# Fitting a minibinder to a helical face of superoxide dismutase

A surface built largely from alanine, leucine, valine and methionine offers plenty of hydrocarbon to bury, but few directional interactions to hold a partner in one orientation. That was the problem at this helical site on an actinomycete superoxide dismutase, where charged and polar side chains lay among the greasy ones.

Target sequence: MTATGSDHTSPGNGIPGNPGPGPAILAAQQAAGVVAAKHRGDFAGAENLLAAMGDERTQARGFCLLAELALALVRTQTGQSMDDLVQELCLLMAEATHAGPPIAD

Starting minibinder, 65 residues in three helices: MKLSPVTTGAFFTMAALLILLKKQNPERSDEEIIEEIIRDFEPFLTKEETEVAARFLQLVAERYK

The structures and binding effects below, however plausible, were computed rather than measured. Each design was made from the template, meaning the best binder so far, and its mutations were carried forward only if it improved on that template.

## 1. Tyr64 to Arg

The Tyr64 to Arg variant, set against the template, was predicted to be a weaker binder. Near the binder's C-terminus, the tyrosine had rested against target Thr78, Gln80 and Glu88, hydrogen-bonding to the last two. Arginine might have paired with that glutamate, yet the variant had no reliable placement on the target, suggesting that charge was a poor substitute for the ring.

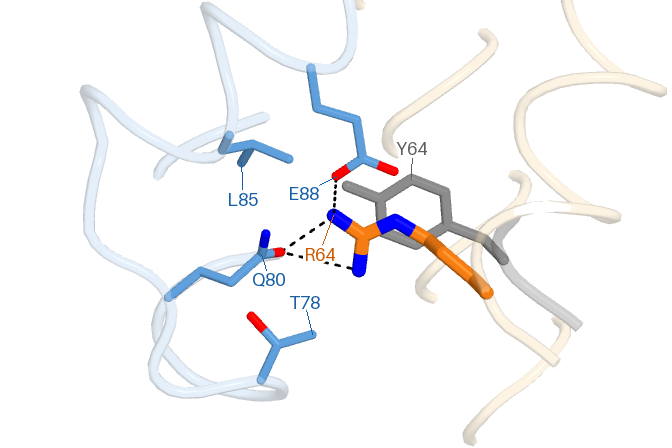
Tyr64 to Arg, with the old side chain gray, the new one orange, and target Thr78, Gln80, Leu85 and Glu88 blue. These views use one predicted model apiece and draw its polar contacts as dashes; a bond that most other predictions lack is treated as absent in the text.

## 2. Arg55 to Ser and Tyr64 to Lys

When Arg55 to Ser and Tyr64 to Lys were introduced, predicted binding weakened. Binder Arg55, in helix 3, had touched target Ala99 and hydrogen-bonded to the backbone of Ala96. Serine was probably too short for that, and the ring at position 64 was gone again. No dependable complex emerged, and the two effects could not be separated.

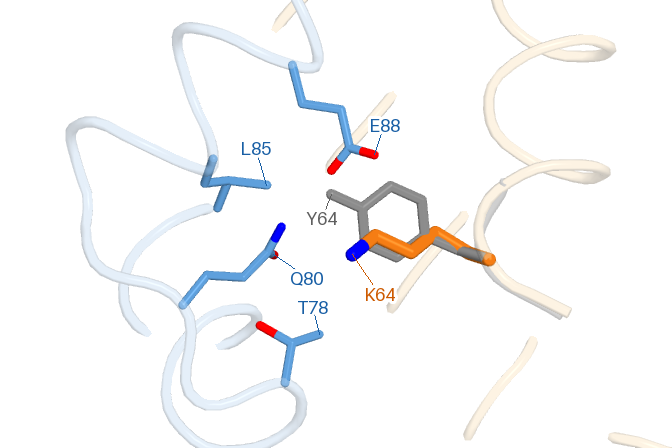
Tyr64 to Lys, laid onto the earlier design's pose, beside target Thr78, Gln80, Leu85 and Glu88.

## 3. Glu49 to Phe

With Glu49 changed to Phe, modelled binding stayed put. Neither side chain at this helix 3 position made lasting contact with the target, so the ring apparently had nothing to bind. Elsewhere, binder Thr13 picked up target Leu66 while binder Phe44 let go of target Lys38.

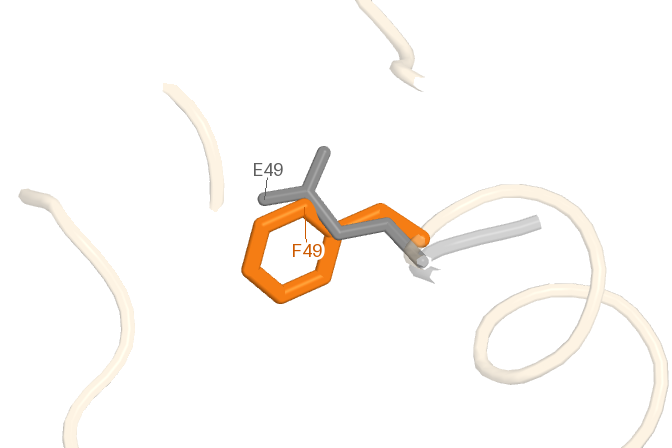
Glu49 to Phe, with no target residue near enough to draw.

## 4. Ile19 to Tyr

The Ile19 to Tyr variant was a weaker predicted binder than the template. The isoleucine, in helix 1, had made an aliphatic contact with target Val74. A longer ring with a polar tip may have been hard to accommodate there, although the complex was too uncertain to show a particular clash.

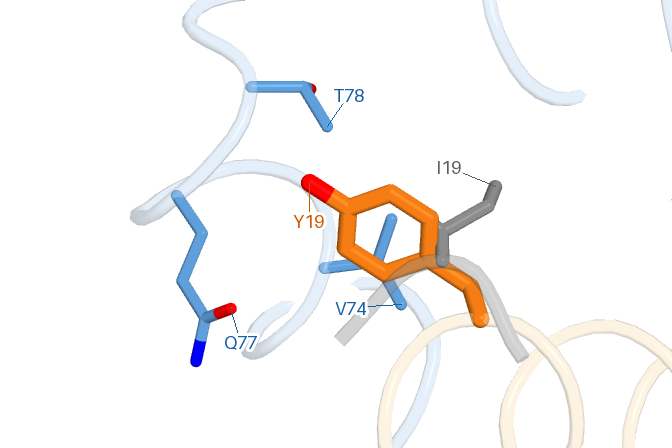
Ile19 to Tyr beside target Val74, Gln77 and Thr78.

## 5. Thr8 to Tyr and Ile19 to Phe

Introducing Thr8 to Tyr and Ile19 to Phe weakened computed binding. These helix 1 residues had lain against target Met93 and Val74, respectively, and with both enlarged the binder found no convincing position. Another setback with a ring at position 19 suggested a problem of shape, but Tyr8 could also have contributed.

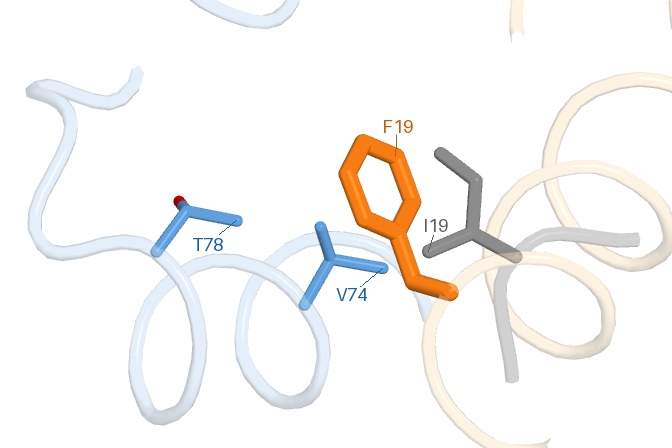
Ile19 to Phe beside target Val74 and Thr78.

## 6. Val6 to Arg

On changing Val6 to Arg, predicted binding rose sharply, and this design became the template. Early in helix 1, valine had reached only target Ala60. Arginine kept that contact, extended along Gln59 and Phe63, and hydrogen-bonded to Gln59. Binder Ala10 and Phe41 also settled against target Phe63, and binder Thr13 gained a hydrogen bond to the target backbone at Ala67. A hydrocarbon stem ending in a hydrogen-bond donor seemed to supply both packing and orientation.

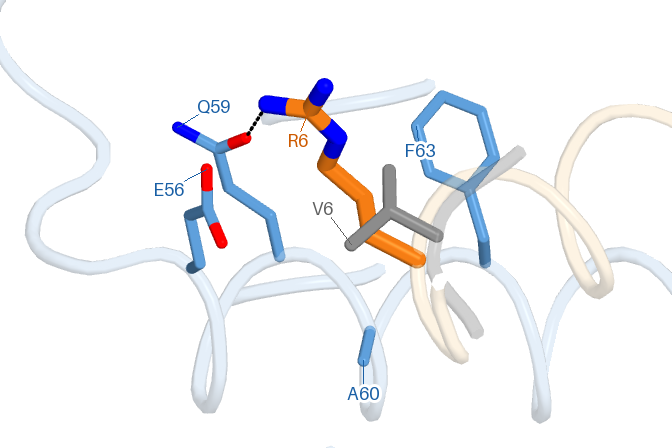
Val6 to Arg among target Glu56, Gln59, Ala60 and Phe63.

## 7. Asp40 to Glu and Phe41 to Asp

The variant carrying Asp40 to Glu and Phe41 to Asp was predicted to bind far more weakly than the template. In helix 2, either acid at position 40 only grazed target Lys38 and His39. Position 41 exchanged packing against target Val35 and Phe63 for a salt bridge to Lys38. Binder Arg6 and Ala10 also lost hold of target Phe63, so disruption of that hydrophobic cluster was the likeliest explanation, though neither mutation was tested alone.

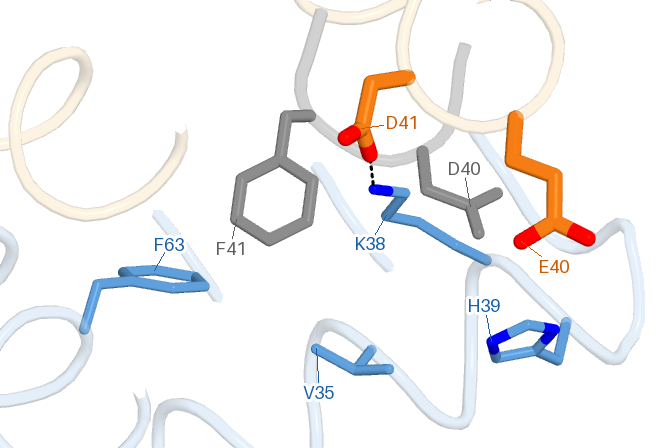
Asp40 to Glu and Phe41 to Asp with target Val35, Lys38, His39 and Phe63.

## 8. Arg39 to Gln

When Arg39 to Gln was introduced, expected binding was essentially unchanged. The helix 2 arginine had only brushed target Lys38, whereas the glutamine made a backbone hydrogen bond with it. Binder Arg63 meanwhile slipped off target Leu92, and the exchange brought no evident advantage.

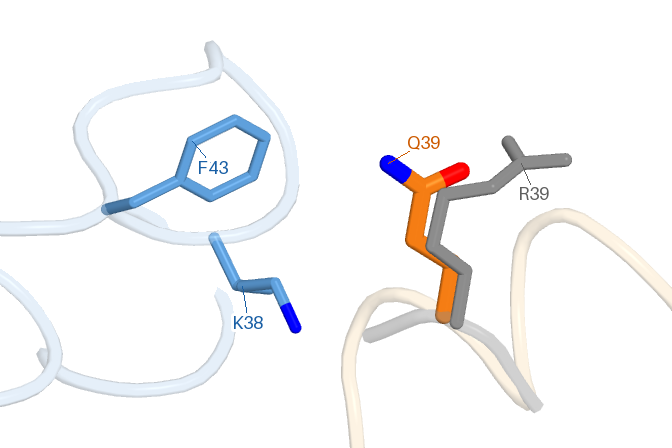
Arg39 to Gln near target Lys38 and Phe43.

## 9. Pro43 to Asp

With Pro43 changed to Asp, modelled binding went up greatly, giving a new template. Proline had leaned on target Lys38. Aspartate formed a salt bridge with it and touched target Leu50, despite lying near the like charge of Glu47. Binder Glu42 also paired with that lysine, and binder Glu36 reached target His39. The charge pairing may have helped, as may relieving helix 2 of a proline, which cannot donate a backbone hydrogen bond.

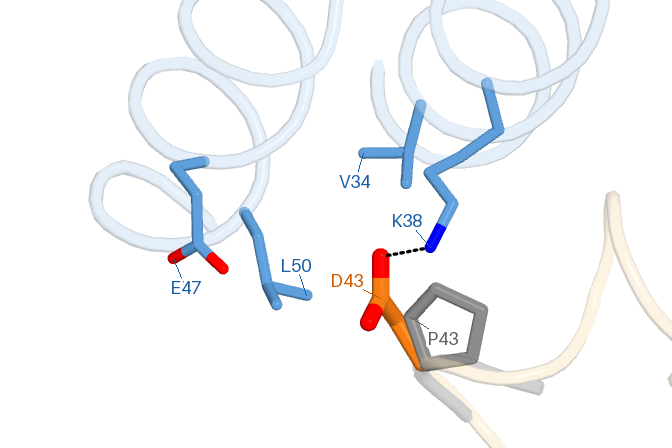
Pro43 to Asp among target Val34, Lys38, Glu47 and Leu50.

## 10. Phe44 to Trp and Tyr64 to Ile

Set against the template, the Phe44 to Trp and Tyr64 to Ile variant was a much weaker predicted binder. Phe44, in binder helix 2, had nestled among target Ala31, Val34, Leu50, Met53 and Phe63. Tryptophan lost Ala31 and reached Gln59, perhaps being too large to sit the same way. Binder Ile64 found target Leu89 and Leu92 but gave up the tyrosine's hydrogen bonds, and binder Arg63 lost its salt bridge to target Glu88. Either mutation could have been responsible.

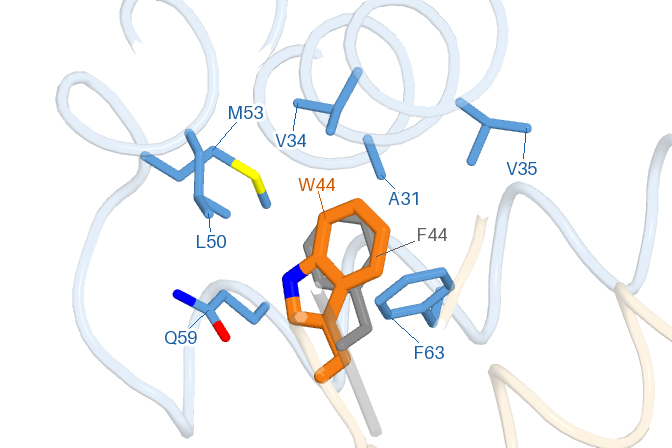
Phe44 to Trp among target Ala31, Val34, Val35, Leu50, Met53, Gln59 and Phe63.

## 11. Arg6 to Gln and Val60 to Gly

Introducing Arg6 to Gln and Val60 to Gly greatly weakened computed binding. Glutamine retained only target Ala60, losing Glu56, Gln59 and Phe63. In helix 3, glycine gave up the valine's packing against target Leu89 and scarcely reached Leu92. The loss fitted the earlier benefit of arginine, but glycine may also have left a gap and loosened its helix.

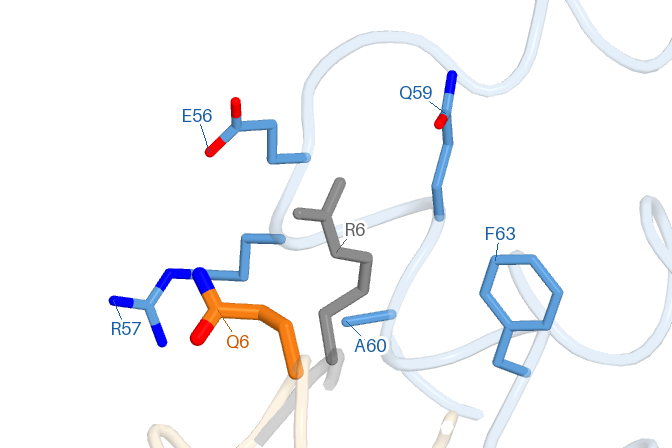
Arg6 to Gln with target Glu56, Arg57, Gln59, Ala60 and Phe63.

## 12. Ala10 to Leu

On changing Ala10 to Leu, predicted binding fell steeply. Both residues touched target Phe63 from helix 1, but with leucine present, binder Arg6 lost that ring, Leu3 lost target Met93, and Thr13 lost its hydrogen bond to target Ala67. New contacts from the other helices to target Lys38 and Leu92 did not compensate. Alanine's small size probably let helix 1 lie close to the target.

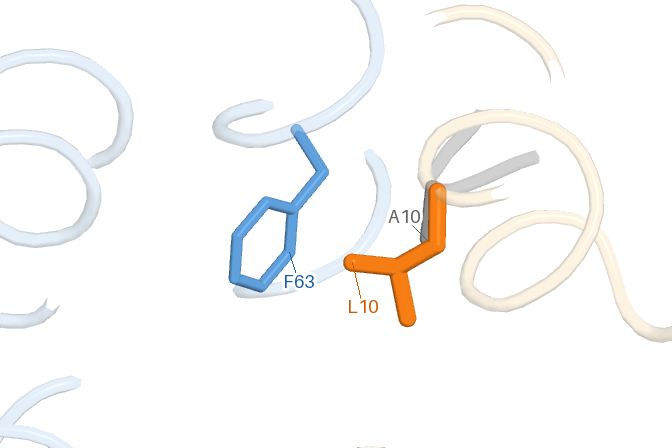
Ala10 to Leu against target Phe63.

## 13. Asp40 to His and Arg63 to Val

The Asp40 to His and Arg63 to Val variant was modelled as a far weaker binder than the template. Binder Asp40 had by now formed a hydrogen bond to target His39, and its replacement made no stable contact. Binder Glu36 and Phe41 also lost target His39 and Val35, respectively. In helix 3, valine still touched target Glu88 and Leu92 but could not form a salt bridge. Polar contacts thus disappeared at both sites, leaving the cause unresolved.

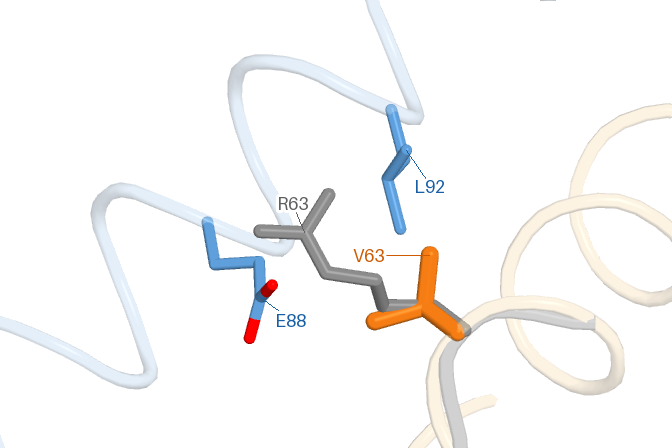
Arg63 to Val, with the old binder laid onto the new pose, beside target Glu88 and Leu92.

## 14. Arg63 to Asn

When Arg63 to Asn was introduced, predicted binding hardly changed. Asparagine replaced the salt bridge to target Glu88 with a hydrogen bond and stayed against Leu92. A positive charge therefore seemed dispensable here. That cast some suspicion on His40 in the preceding design, although valine could not have made this hydrogen bond either.

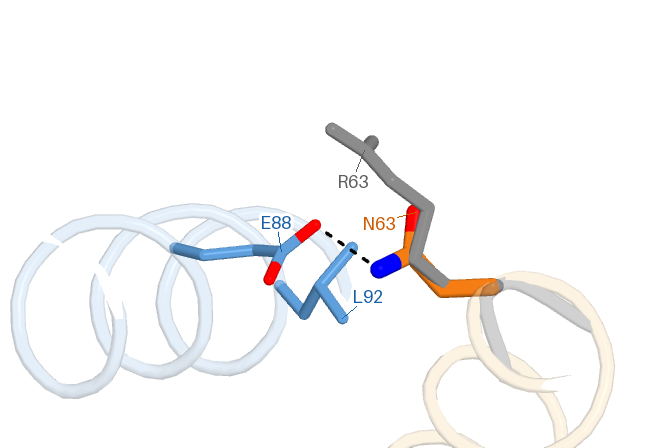
Arg63 to Asn beside target Glu88 and Leu92.

## 15. Tyr64 to Phe

With Tyr64 changed to Phe, computed binding held level. Removing the hydroxyl eliminated the hydrogen bonds to target Gln80 and Glu88, while the ring lay against Leu85 and Glu88. Since the designs with arginine, lysine or isoleucine here had all fared worse, the last two alongside other mutations, the ring appeared to matter more than its hydroxyl.

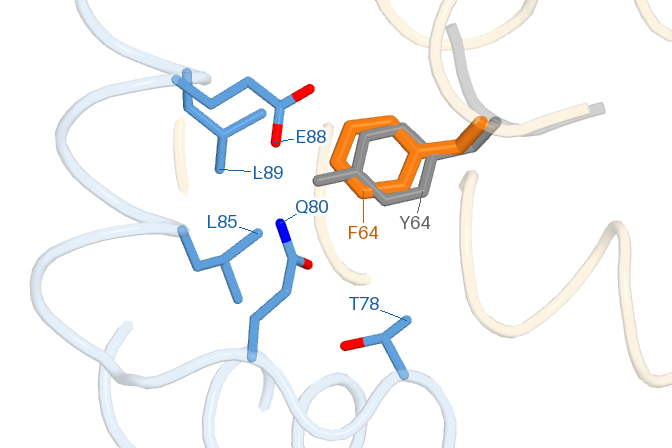
Tyr64 to Phe with target Thr78, Gln80, Leu85, Glu88 and Leu89.

## 16. Leu59 to Phe

The Leu59 to Phe variant was predicted to bind about as well as the template. Both side chains reached from helix 3 to target Leu92, Glu95 and Ala96. There was apparently room for a ring, but it found no new partner.

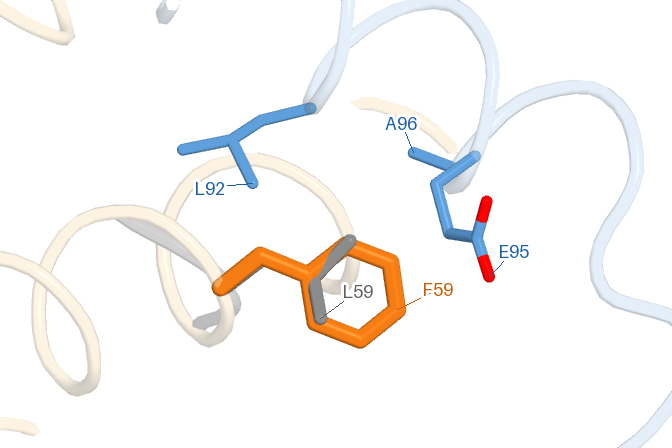
Leu59 to Phe against target Leu92, Glu95 and Ala96.

## 17. Arg39 to Phe and Asp43 to Leu

Introducing Arg39 to Phe and Asp43 to Leu improved predicted binding, and both mutations entered the template. Where arginine had skimmed target Lys38, phenylalanine lay against it and target Phe43, with a backbone hydrogen bond to the lysine. Leucine surrendered the aspartate's salt bridge but fitted against target Val34, Lys38, Ala46 and Glu47, while binder Glu42 kept its own bridge.

Broader nonpolar packing and relief of the repulsion from target Glu47 could explain the gain, though neither mutation could be credited alone. The result also suggested that aspartate's earlier benefit had owed something to removing proline.

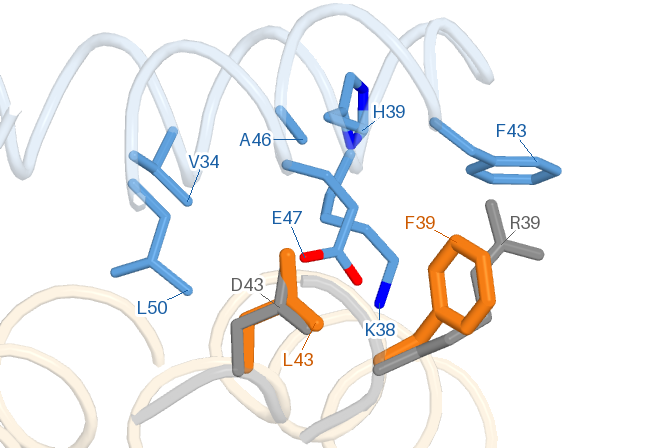
Arg39 to Phe and Asp43 to Leu with target Val34, Lys38, His39, Phe43, Ala46, Glu47 and Leu50.

## 18. Arg55 to Gln

On changing Arg55 to Gln, modelled binding stayed about the same. The hydrogen bond from helix 3 to the target backbone at Ala96 gave way to glancing contact with Ala96 and Ala99. That bond seemed to contribute little, hinting that the loss in design 2 had owed more to position 64.

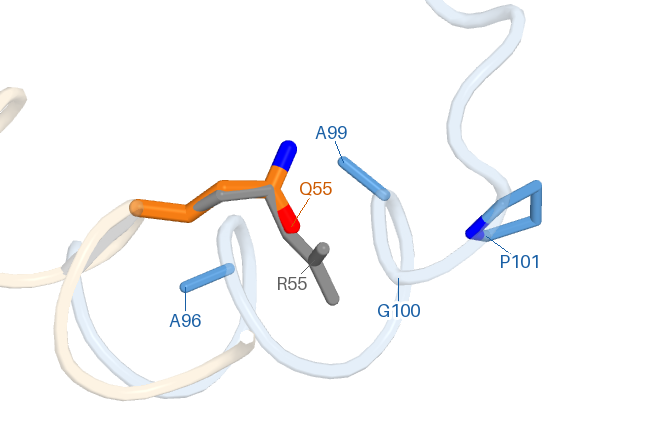
Arg55 to Gln near target Ala96, Ala99, Gly100 and Pro101.

## 19. Leu20 to Arg

The Leu20 to Arg variant, set against the template, was an equivalent binder in the predictions. Leucine had reached target Leu73 and Val74 from helix 1. Arginine kept only Leu73, while binder Thr8 gained contact with target Met93. The arginine's aliphatic stem presumably stood in for part of the leucine.

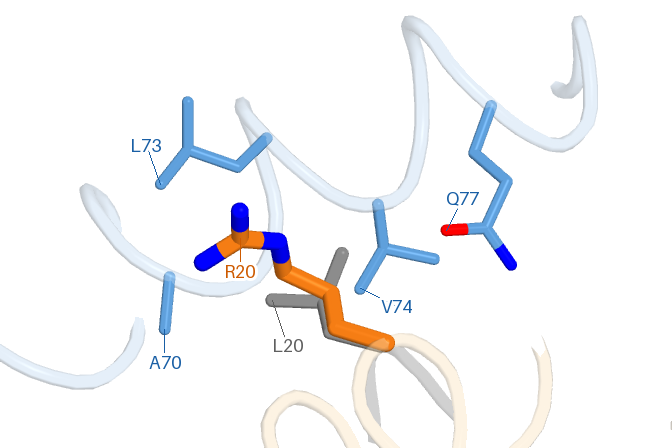
Leu20 to Arg beside target Ala70, Leu73, Val74 and Gln77.

## What this target wants from a binder

The best overall was design 17, which carried Val6 to Arg, Arg39 to Phe and Pro43 to Leu, the last by way of aspartate. It was predicted to bind far better than the starting minibinder.

Final sequence: MKLSPRTTGAFFTMAALLILLKKQNPERSDEEIIEEIIFDFELFLTKEETEVAARFLQLVAERYK

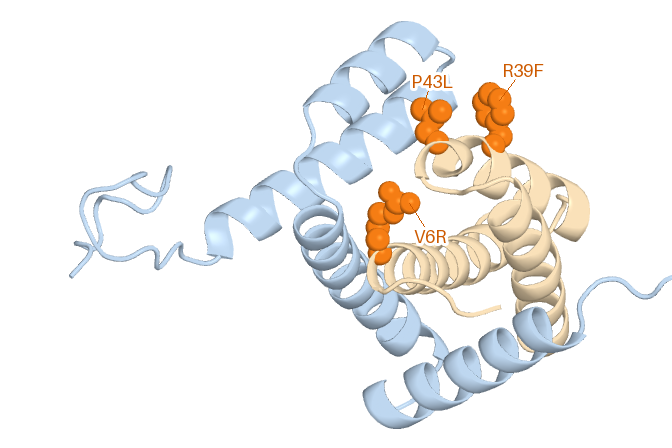
The final complex, with the target pale blue, the binder pale orange, and side chains that differ from the start shown as orange spheres.

The predictions favored close packing around target Phe63, with a long, hydrogen-bonding arginine at binder position 6, a small alanine at 10, and phenylalanines retained at 41 and 44. Around target Lys38 and His39, they favored hydrophobic residues at binder positions 39 and 43 together, with Asp40 and Glu42 supplying polar partners. They also preferred isoleucine to a ring at 19 and an aromatic residue at 64. Binder Phe12 and Phe56 covered the surface around target Met93, but were never varied.

Binder positions 20, 49, 55, 59 and 63 each accepted a substitution without predicted gain. The clearest things to avoid were bulk at 10, tyrosine at 19 and a positive charge in place of the ring at 64. Aspartate at 41, histidine at 40, tryptophan at 44 and glycine at 60 were also suspect, though seen only in paired mutations. On the whole, the predictions favored side chains that added contacts while leaving their neighbours seated against the target.